Researcher: The target is a type VII secretion system protein EssD-like domain-containing protein: MGIFDIFKRKPPAVEPTDTCDYTQICSHKEAERHFNKGHLDKLHLIGLAFGGDDSPFNILYVSPEAALQKREIDNYIVDLLQQGSKVQYKAFPEYKGNSFIPSKVIIEVDDDQTFTKEIEIW

The starting nanobody, numbered sequentially along its chain, is: QVQLVESGGGLVQAGGSLRLSCAASGFTFSILSMAWFRRAPGKEREFVAAIFWSSGRTFYTDSVKGRFTISRDHAKNTVSLQMNSLRPEDTAVYYCATILKGELYEYWGQGTRVTVSA

Backbone model:
């Protein structure tokens, strides 16, 4: 089942009987495995909607909820760019222990005013 | 303006080693991540290795795991790729890429050529 199949279905995107313990995901391979099972989704640092690459240096593996929040921010950025705004953008992932999954990602978008969003994962 | 300058490419025999370097300059904020990609003749550009700047977490494509090591130098804003046990199939132009805080786009270097002879 691909990520697009997940988006075709109204939530939930994750099987109720499968759980994901972020403290146990300590490698890229484990994060990929959980992504393939639908437990994790990709957060793109540079959004795909405005030219980001779908490769590891542009990807954080996060909860599906966190990935959705980031895509909403990406859509907001696209709207600003289409209006001709000059946009400054910063992303700050934070981690706990040895987990490969950030505990939060702080996003700042600055155009006329500073928009700040803390995306909680765990 | 953001610039990425790769160096360290060259001709080497199979089984040999090379060390690539990429220096980043011309940015106001800090580096989030840096990566190496490569493009072999007649092929699409492919991901090789990446490092996240703050955490030091690294990623490698399977074909280079155990042979290549990506590392960073915070003081020089430089990423390096130590390539050991080189094979003819590692022959490519190697490109440096970066994602920076405060920037909306990925930035790419011009590439450095690596040729591995049998």
């Amino acid at each position: 089942m691909g990520i697009f199949d997940i988006f075709k279905r109204k939530p939930p995107a994750v099987e109720p009987t499968d759980t994901c313990d972020y403290t146990q995901i300590c490698s890229h391979k484990e994060a990929e495995r959980h992504f393939n099972k639908g437990h994790l989704d990709k957060l793109h640092l540079i959004g795909l909607a405005f030219g980001g690459d779908d490769s590891p240096f542009n990807i954080l593996y996060v909860s599906p909820e966190a990935a959705l929040q980031k895509r909403e921010i990406d859509n907001y950025i696209v709207d600003l760019l289409q209006q001709g705004s000059k946009v400054q953008y910063k992303a700050f992932p934070e981690y706990k222990g040895n987990s490969f999954i950030p505990s939060k990602v702080i996003i700042e978008v600055d155009d006329d005013q500073t928009f700040t969003k803390e995306i909680e994962i765990w | 303006q953001v610039q990425l300058v790769e160096s360290g490419g060259g001709l080497v025999q199979a089984g040999g080693s090379l060390r690539l370097s990429c220096a980043a300059s011309g940015f106001t904020f800090s580096i989030l991540s840096m990566a190496w990609f490569r493009r072999a003749p007649g092929k699409e550009r492919e991901f090789v290795a990446a490092i996240f700047w703050s955490s030091g977490r690294t990623f490698y494509t399977d074909s280079v795991k155990g042979r290549f090591t990506i590392s960073r130098d915070h003081a020089k804003n430089t990423v390096s790729l130590q390539m050991n046990s080189l094979r003819p199939e590692d022959t490519a132009v190697y490109y440096c890429a970066t994602i920076l805080k405060g920037e909306l786009y990925e930035y790419w270097g011009q590439g450095t050529r690596v040729t591995v002879s049998a």

Modeller: The structures and binding effects are all predictions rather than measurements, and they may be mistaken.

Researcher: What does L104K/E106D, in the binder's CDR3, do?

Modeller: Predicted affinity falls sharply. Binder L104 starts among target F50, L81, V87 and Y89, while binder E106 hydrogen-bonds to the backbone of target D53. The variant has no reliable binding pose. Putting a charged lysine in that hydrophobic patch is probably costly, and the shorter aspartate may not reach the backbone.

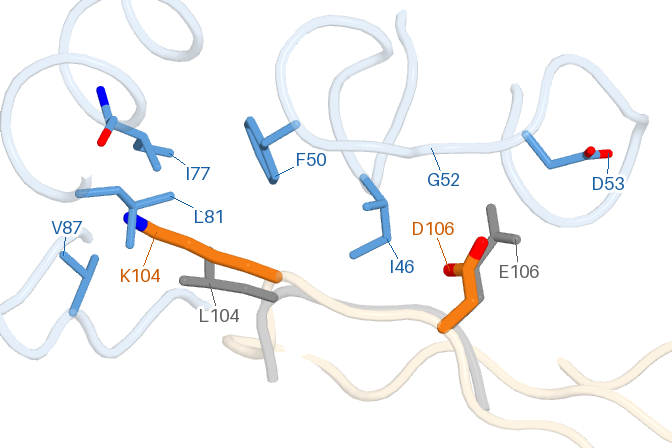
L104K/E106D is overlaid on the earlier pose, with old side chains gray, new ones orange, and target residues including F50, D53 and L81 blue. Here and below, any dashes link polar atoms that lie close in one sampled model; the description keeps to bonds found in a majority of the models.

Researcher: And R57F/F59Y, in CDR2?

Modeller: Predicted affinity rises, making this the incumbent. Binder R57 lay against target Y95 and F100 and hydrogen-bonded to the backbone of S99. Phenylalanine gives up that bond but packs against all three, plausibly suiting their aromatic surface. Binder Y59 keeps the old ring's contacts with target H28, P56 and F100. Either replacement could supply the gain.

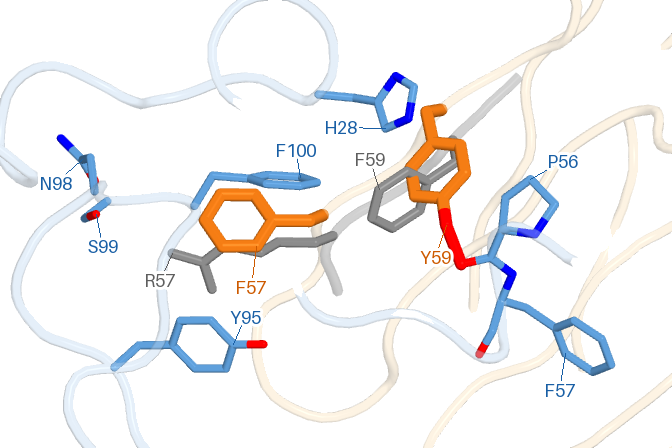
R57F/F59Y is shown with target H28, P56, Y95, S99 and F100.

Researcher: From there, how does F57L/L104V fare?

Modeller: It brings a large fall in predicted affinity. Leucine at binder position 57 keeps target Y95 and F100 but loses S99. Valine at 104 keeps target Y89 but loses F50 and L81. Both smaller side chains seem to leave surface uncovered, and a new backbone hydrogen bond between binder E103 and target Y89 does not compensate.

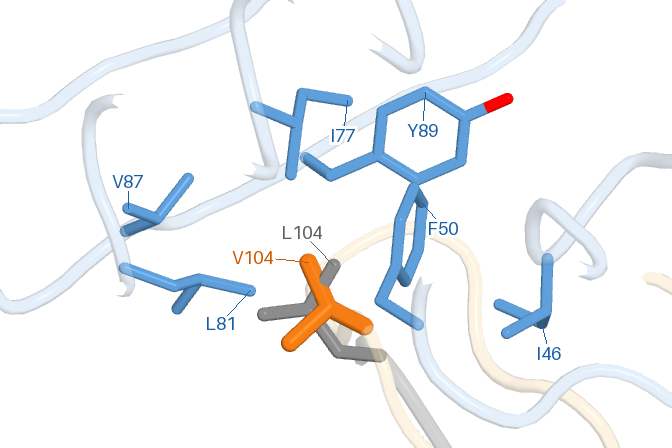
L104V appears beside target F50, L81 and Y89.

Researcher: What about S33N/F57L, which reaches into CDR1?

Modeller: Predicted affinity falls steeply, and the variant cannot be placed with confidence. Binder S33 rests against the target's own F57 and hydrogen-bonds to its backbone. Asparagine may be too large for that arrangement, though the binder also loses its ring at 57.

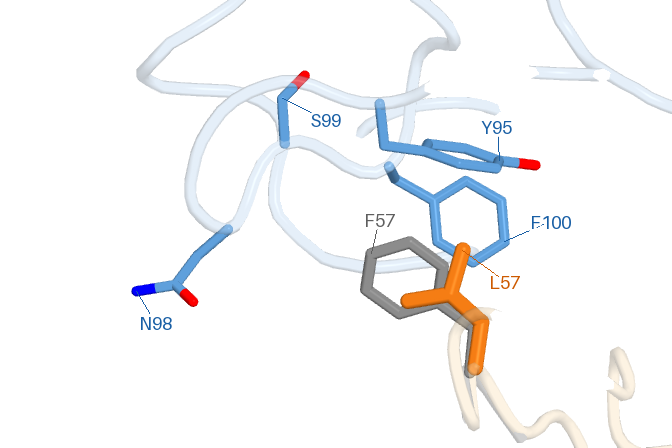
F57L is laid onto the earlier pose near target Y95, S99 and F100.

Researcher: What happens with S33F/I99M, in CDR1 and CDR3?

Modeller: Again predicted affinity falls a long way, with no dependable pose. Phenylalanine removes the serine hydroxyl and adds considerable bulk. Binder I99 fits against target I46, F57 and N58, where a flexible methionine may replace branched isoleucine poorly.

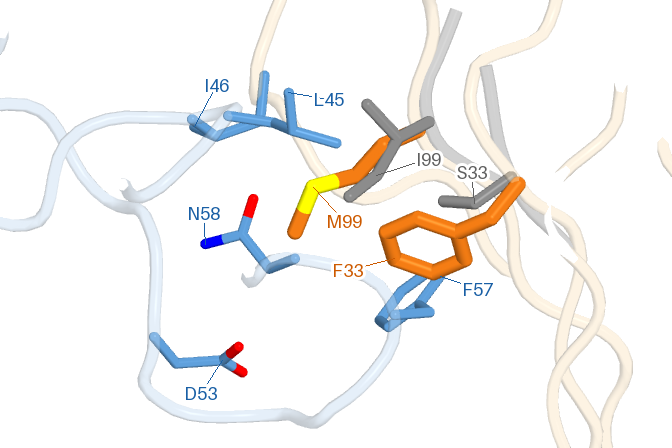
S33F/I99M is superimposed on the earlier pose beside target I46, F57 and N58.

Researcher: And the CDR1 pair L32F/S33K?

Modeller: The fall in predicted affinity is large. Binder L32 contacts target A91 in the incumbent, but the variant's placement is uncertain. Enlarging both neighbours may crowd the interface, and lysine would bring a charge close to the ring of target F57.

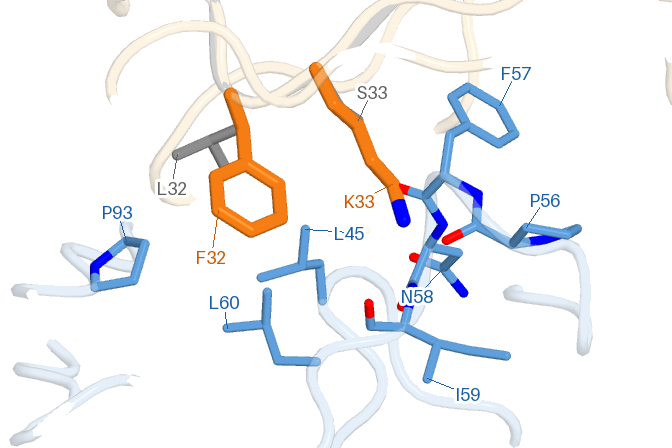
L32F/S33K is overlaid on the earlier pose near target L45, F57 and L60.

Researcher: How about F57W/Y105F, in CDR2 and CDR3?

Modeller: Predicted affinity falls. Tryptophan covers target Y95, S99 and F100, as phenylalanine did. Binder Y105 only grazes target I46, and its replacement grazes I46 and F50. Binder I99 gains contact with target L45, and binder E106 with target I46, so the contacts do not explain the decline.

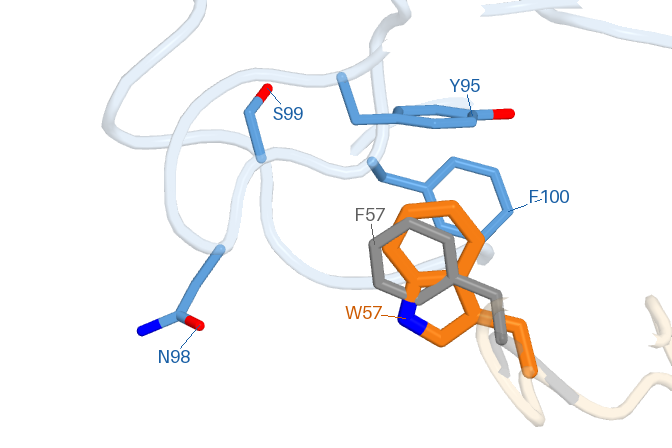
F57W is shown against target Y95, S99 and F100.

Researcher: What comes of S33Q/F57S?

Modeller: Predicted affinity falls heavily, and no trustworthy pose emerges. Glutamine may be too long for the space binder S33 occupies, while serine at binder position 57 offers little surface to target Y95 and F100.

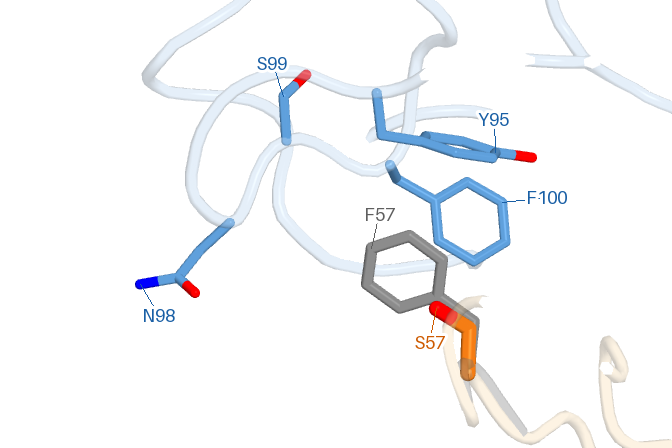
F57S is placed on the earlier pose beside target Y95, S99 and F100.

Researcher: And F29D/S33N, both in CDR1?

Modeller: This variant falls far below the incumbent in predicted affinity. Binder F29 lies against target K90, which an aspartate might attract, but there is no reliable pose to support that. Disturbing the fit of binder S33 against target F57 is a plausible cause.

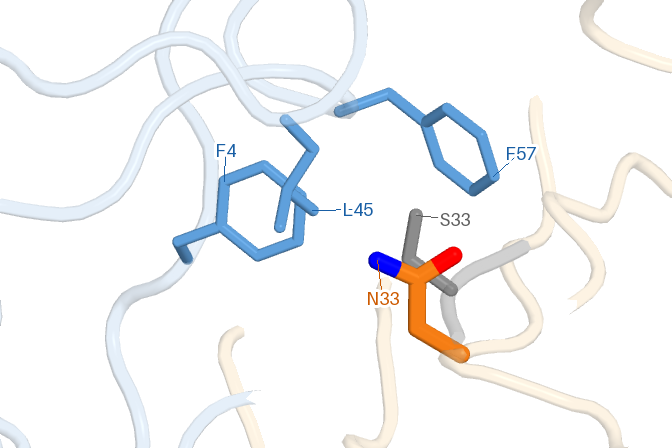
S33N is drawn with target F4, L45 and F57.

Researcher: What does F57S/I99L give?

Modeller: A steep fall in predicted affinity, with the binding geometry unresolved. The binder loses the ring facing target Y95 and F100. Leucine matches isoleucine in size but branches differently, which may also matter against target I46 and F57.

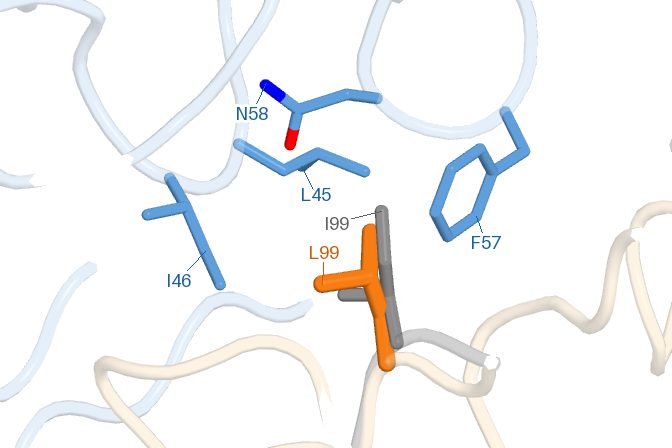
I99L appears with target L45, I46, F57 and N58.

Researcher: How does F29Y/L32Y compare?

Modeller: Predicted affinity is essentially unchanged, so the incumbent stays. Binder Y29 retains the contact with target K90. Binder Y32 keeps target A91, adds a hydrogen bond to its backbone and reaches target L45. There appears to be room for a ring here, but the added contacts bring no clear benefit.

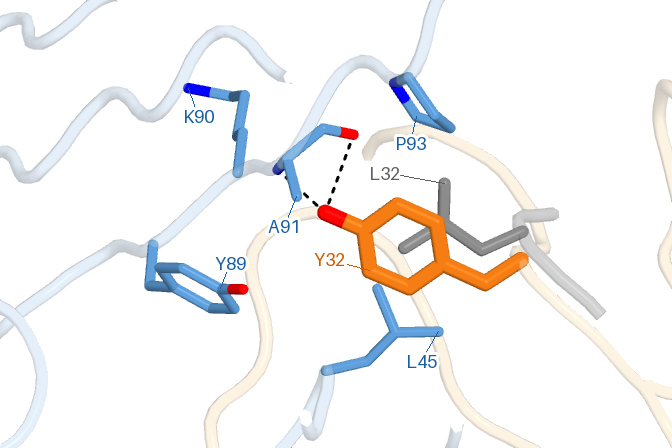
L32Y is shown near target L45, K90 and A91.

Researcher: And K101Y/L104Y, in CDR3?

Modeller: Here predicted affinity falls sharply. Binder K101 lay against target F92, whereas tyrosine contacts K90 and A91 instead. At binder position 104, tyrosine keeps target F50 and Y89, loses L81 and gains I77 and V87. Its broad ring and polar tip may suit that patch less than leucine, but the contacts give no clear explanation.

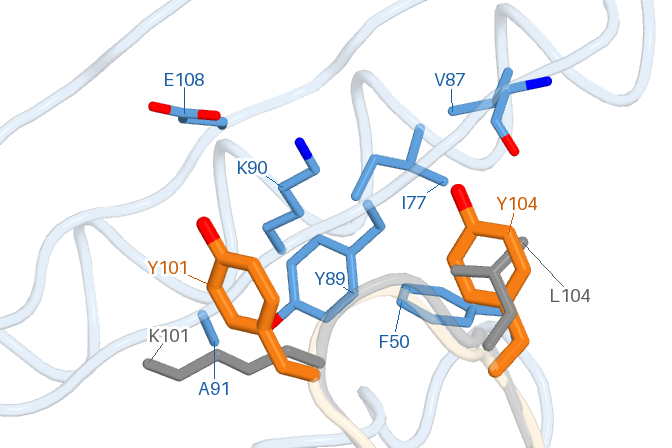
K101Y/L104Y is drawn among target F50, I77, V87, Y89, K90 and A91.

Researcher: What is the effect of F29D/L104P?

Modeller: Predicted affinity falls greatly, and the complex has no settled arrangement. Aspartate removes the ring beside target K90. Proline restricts the CDR3 backbone and probably cannot reach target F50 and L81 as leucine does.

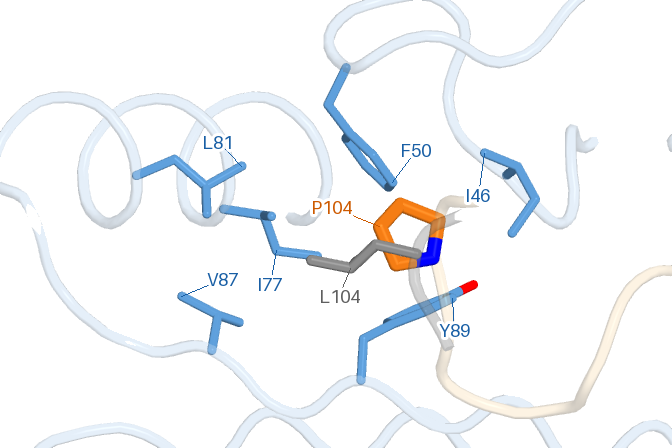
L104P is laid onto the earlier pose near target F50, L81 and Y89.

Researcher: What about combining S33N/I99L?

Modeller: That too gives a large fall in predicted affinity, without a credible pose. Both original side chains touch target F57, so the pair may distort the fit around its ring. Neither replacement appears alone, leaving their shares unknown.

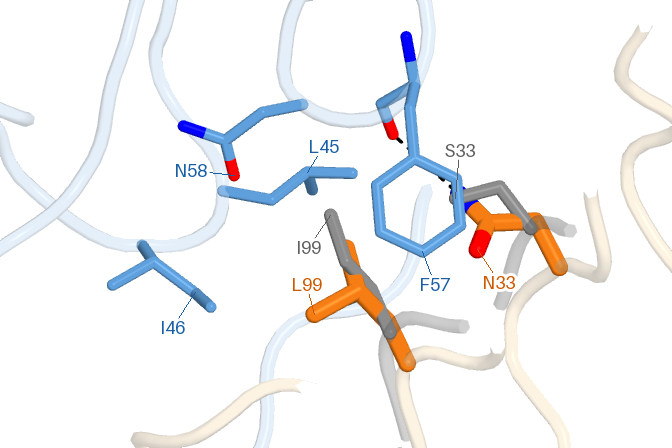
S33N/I99L is shown with target L45, I46, F57 and N58.

Researcher: And E103S/E106Y, in CDR3?

Modeller: Predicted affinity rises, and both replacements join the incumbent. Binder E106 touched target F57 but held a negative charge near target D53. Tyrosine removes that likely repulsion, packs against target I46, G52, D53, F57 and N58, and hydrogen-bonds to N58 and to both the side chain and backbone of D53.

Binder E103 only brushed target I46 and Y89, whereas S103 takes over from binder G102 in a backbone hydrogen bond with Y89. Binder K101 also gains a backbone bond with target A91, and binder L32 reaches target L45. The tyrosine offers an appealing explanation, but the loop's altered backbone pairing could contribute too.

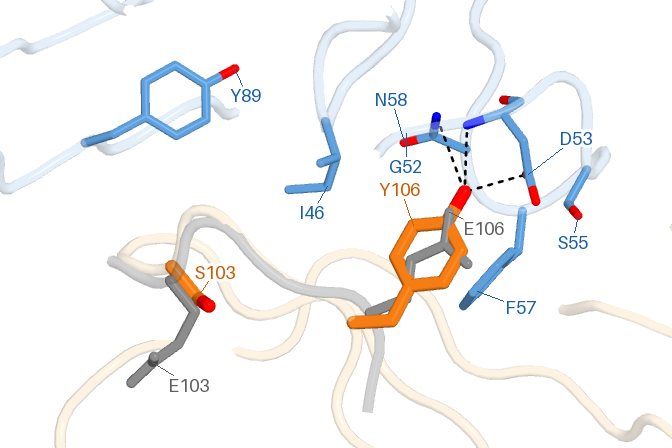
E103S/E106Y appears with target I46, D53, F57, N58 and Y89.

Researcher: On that background, what does I99V/S103M do?

Modeller: Predicted affinity falls a long way. Valine keeps target I46 and F57 and gains L45, but loses N58. Methionine only skims target I46 and Y89, and the backbone bonds from binder 103 to target Y89 and binder K101 to target A91 both disappear. That suggests CDR3 sits less securely along the target strand.

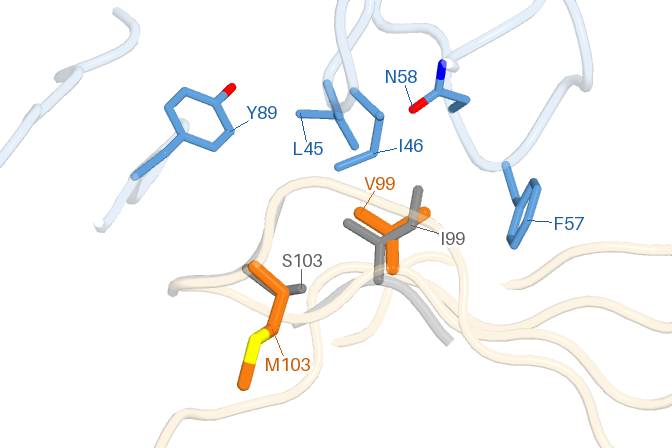
I99V/S103M is drawn beside target L45, I46, F57, N58 and Y89.

Researcher: How does A35L/F57N, in CDR1 and CDR2, turn out?

Modeller: With a sharp fall in predicted affinity and no convincing pose. Binder A35 sits directly against target F57, where leucine may not fit. Asparagine at binder position 57 also substitutes a small polar group for the ring facing target Y95 and F100.

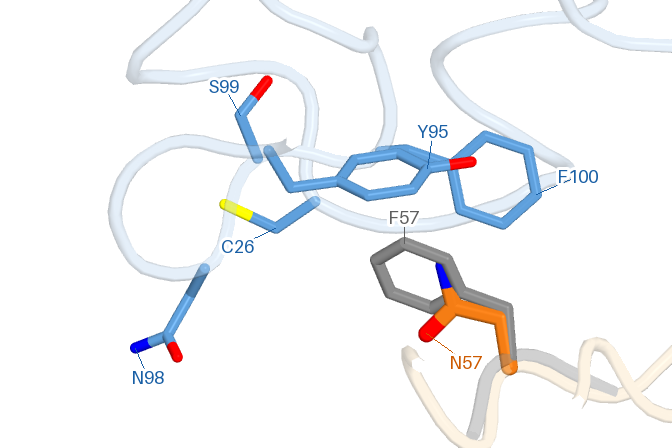
F57N is overlaid on the earlier pose near target C26, Y95 and F100.

Researcher: And F29D/Y105K, in CDR1 and CDR3?

Modeller: Predicted affinity rises, and this becomes the incumbent. Binder F29 by now has no persistent target contact, and aspartate only brushes target K90. Binder K105 grazes target I46, as tyrosine did. Attraction to K90 or the removal of exposed rings might help, but such faint contacts do not settle it. The earlier falls involving F29D may therefore owe more to S33N and L104P, although the background differs.

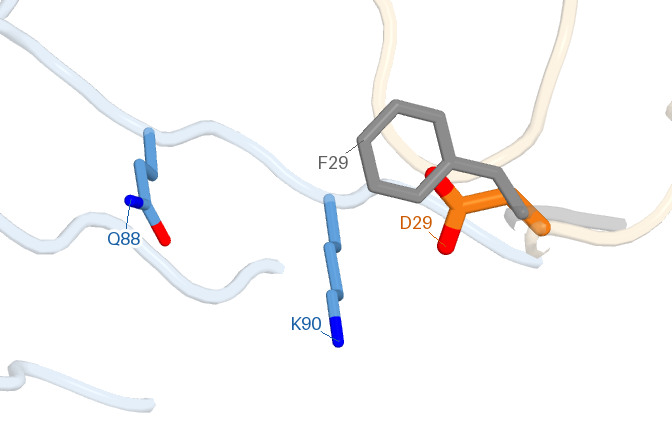
F29D is shown near target Q88 and K90.

Researcher: Which design is best overall?

Modeller: The one carrying F29D/R57F/F59Y/E103S/Y105K/E106Y, which has a confidently modelled interface and a predicted affinity far above the start: QVQLVESGGGLVQAGGSLRLSCAASGFTDSILSMAWFRRAPGKEREFVAAIFWSSGFTYYTDSVKGRFTISRDHAKNTVSLQMNSLRPEDTAVYYCATILKGSLKYYWGQGTRVTVSA

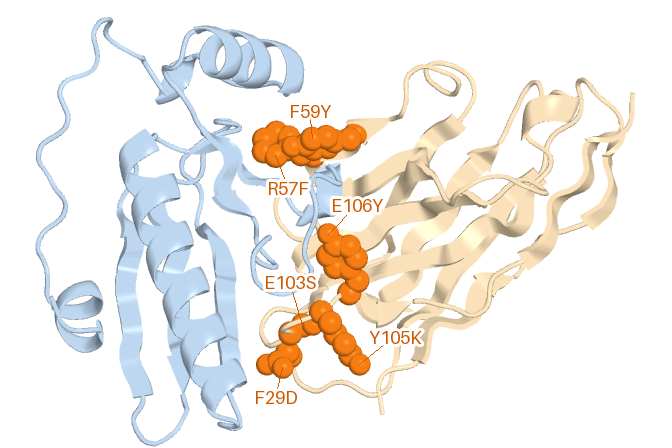
The whole final complex shows the target in pale blue and the binder in pale orange, with side chains that differ from the start as orange spheres.

Researcher: What does this target want from a binder?

Modeller: The predictions favor a close fit around target F57, formed by small binder residues S33, A35, A50 and A97 together with the larger F37, F52 and I99. Beside it, they favor tyrosine at binder 106, which can pack and hydrogen-bond, over an acid near target D53.

In CDR2, they favor phenylalanine at 57 against target Y95 and F100, with tyrosine at 59 against target H28, P56 and F100. In CDR3, they favor leucine at 104 for the patch of target F50, V87 and Y89, and backbone pairing between binder K101 and target A91. Binder L32 adds packing nearby, while peripheral positions 29 and 105 accept charged side chains.

They disfavor enlarging binder 33 or 35, reshaping I99, shrinking or enlarging the ring at 57, and putting a charged, shorter or aromatic residue at 104. Because the replacements come in pairs, each of these single-position preferences remains an inference.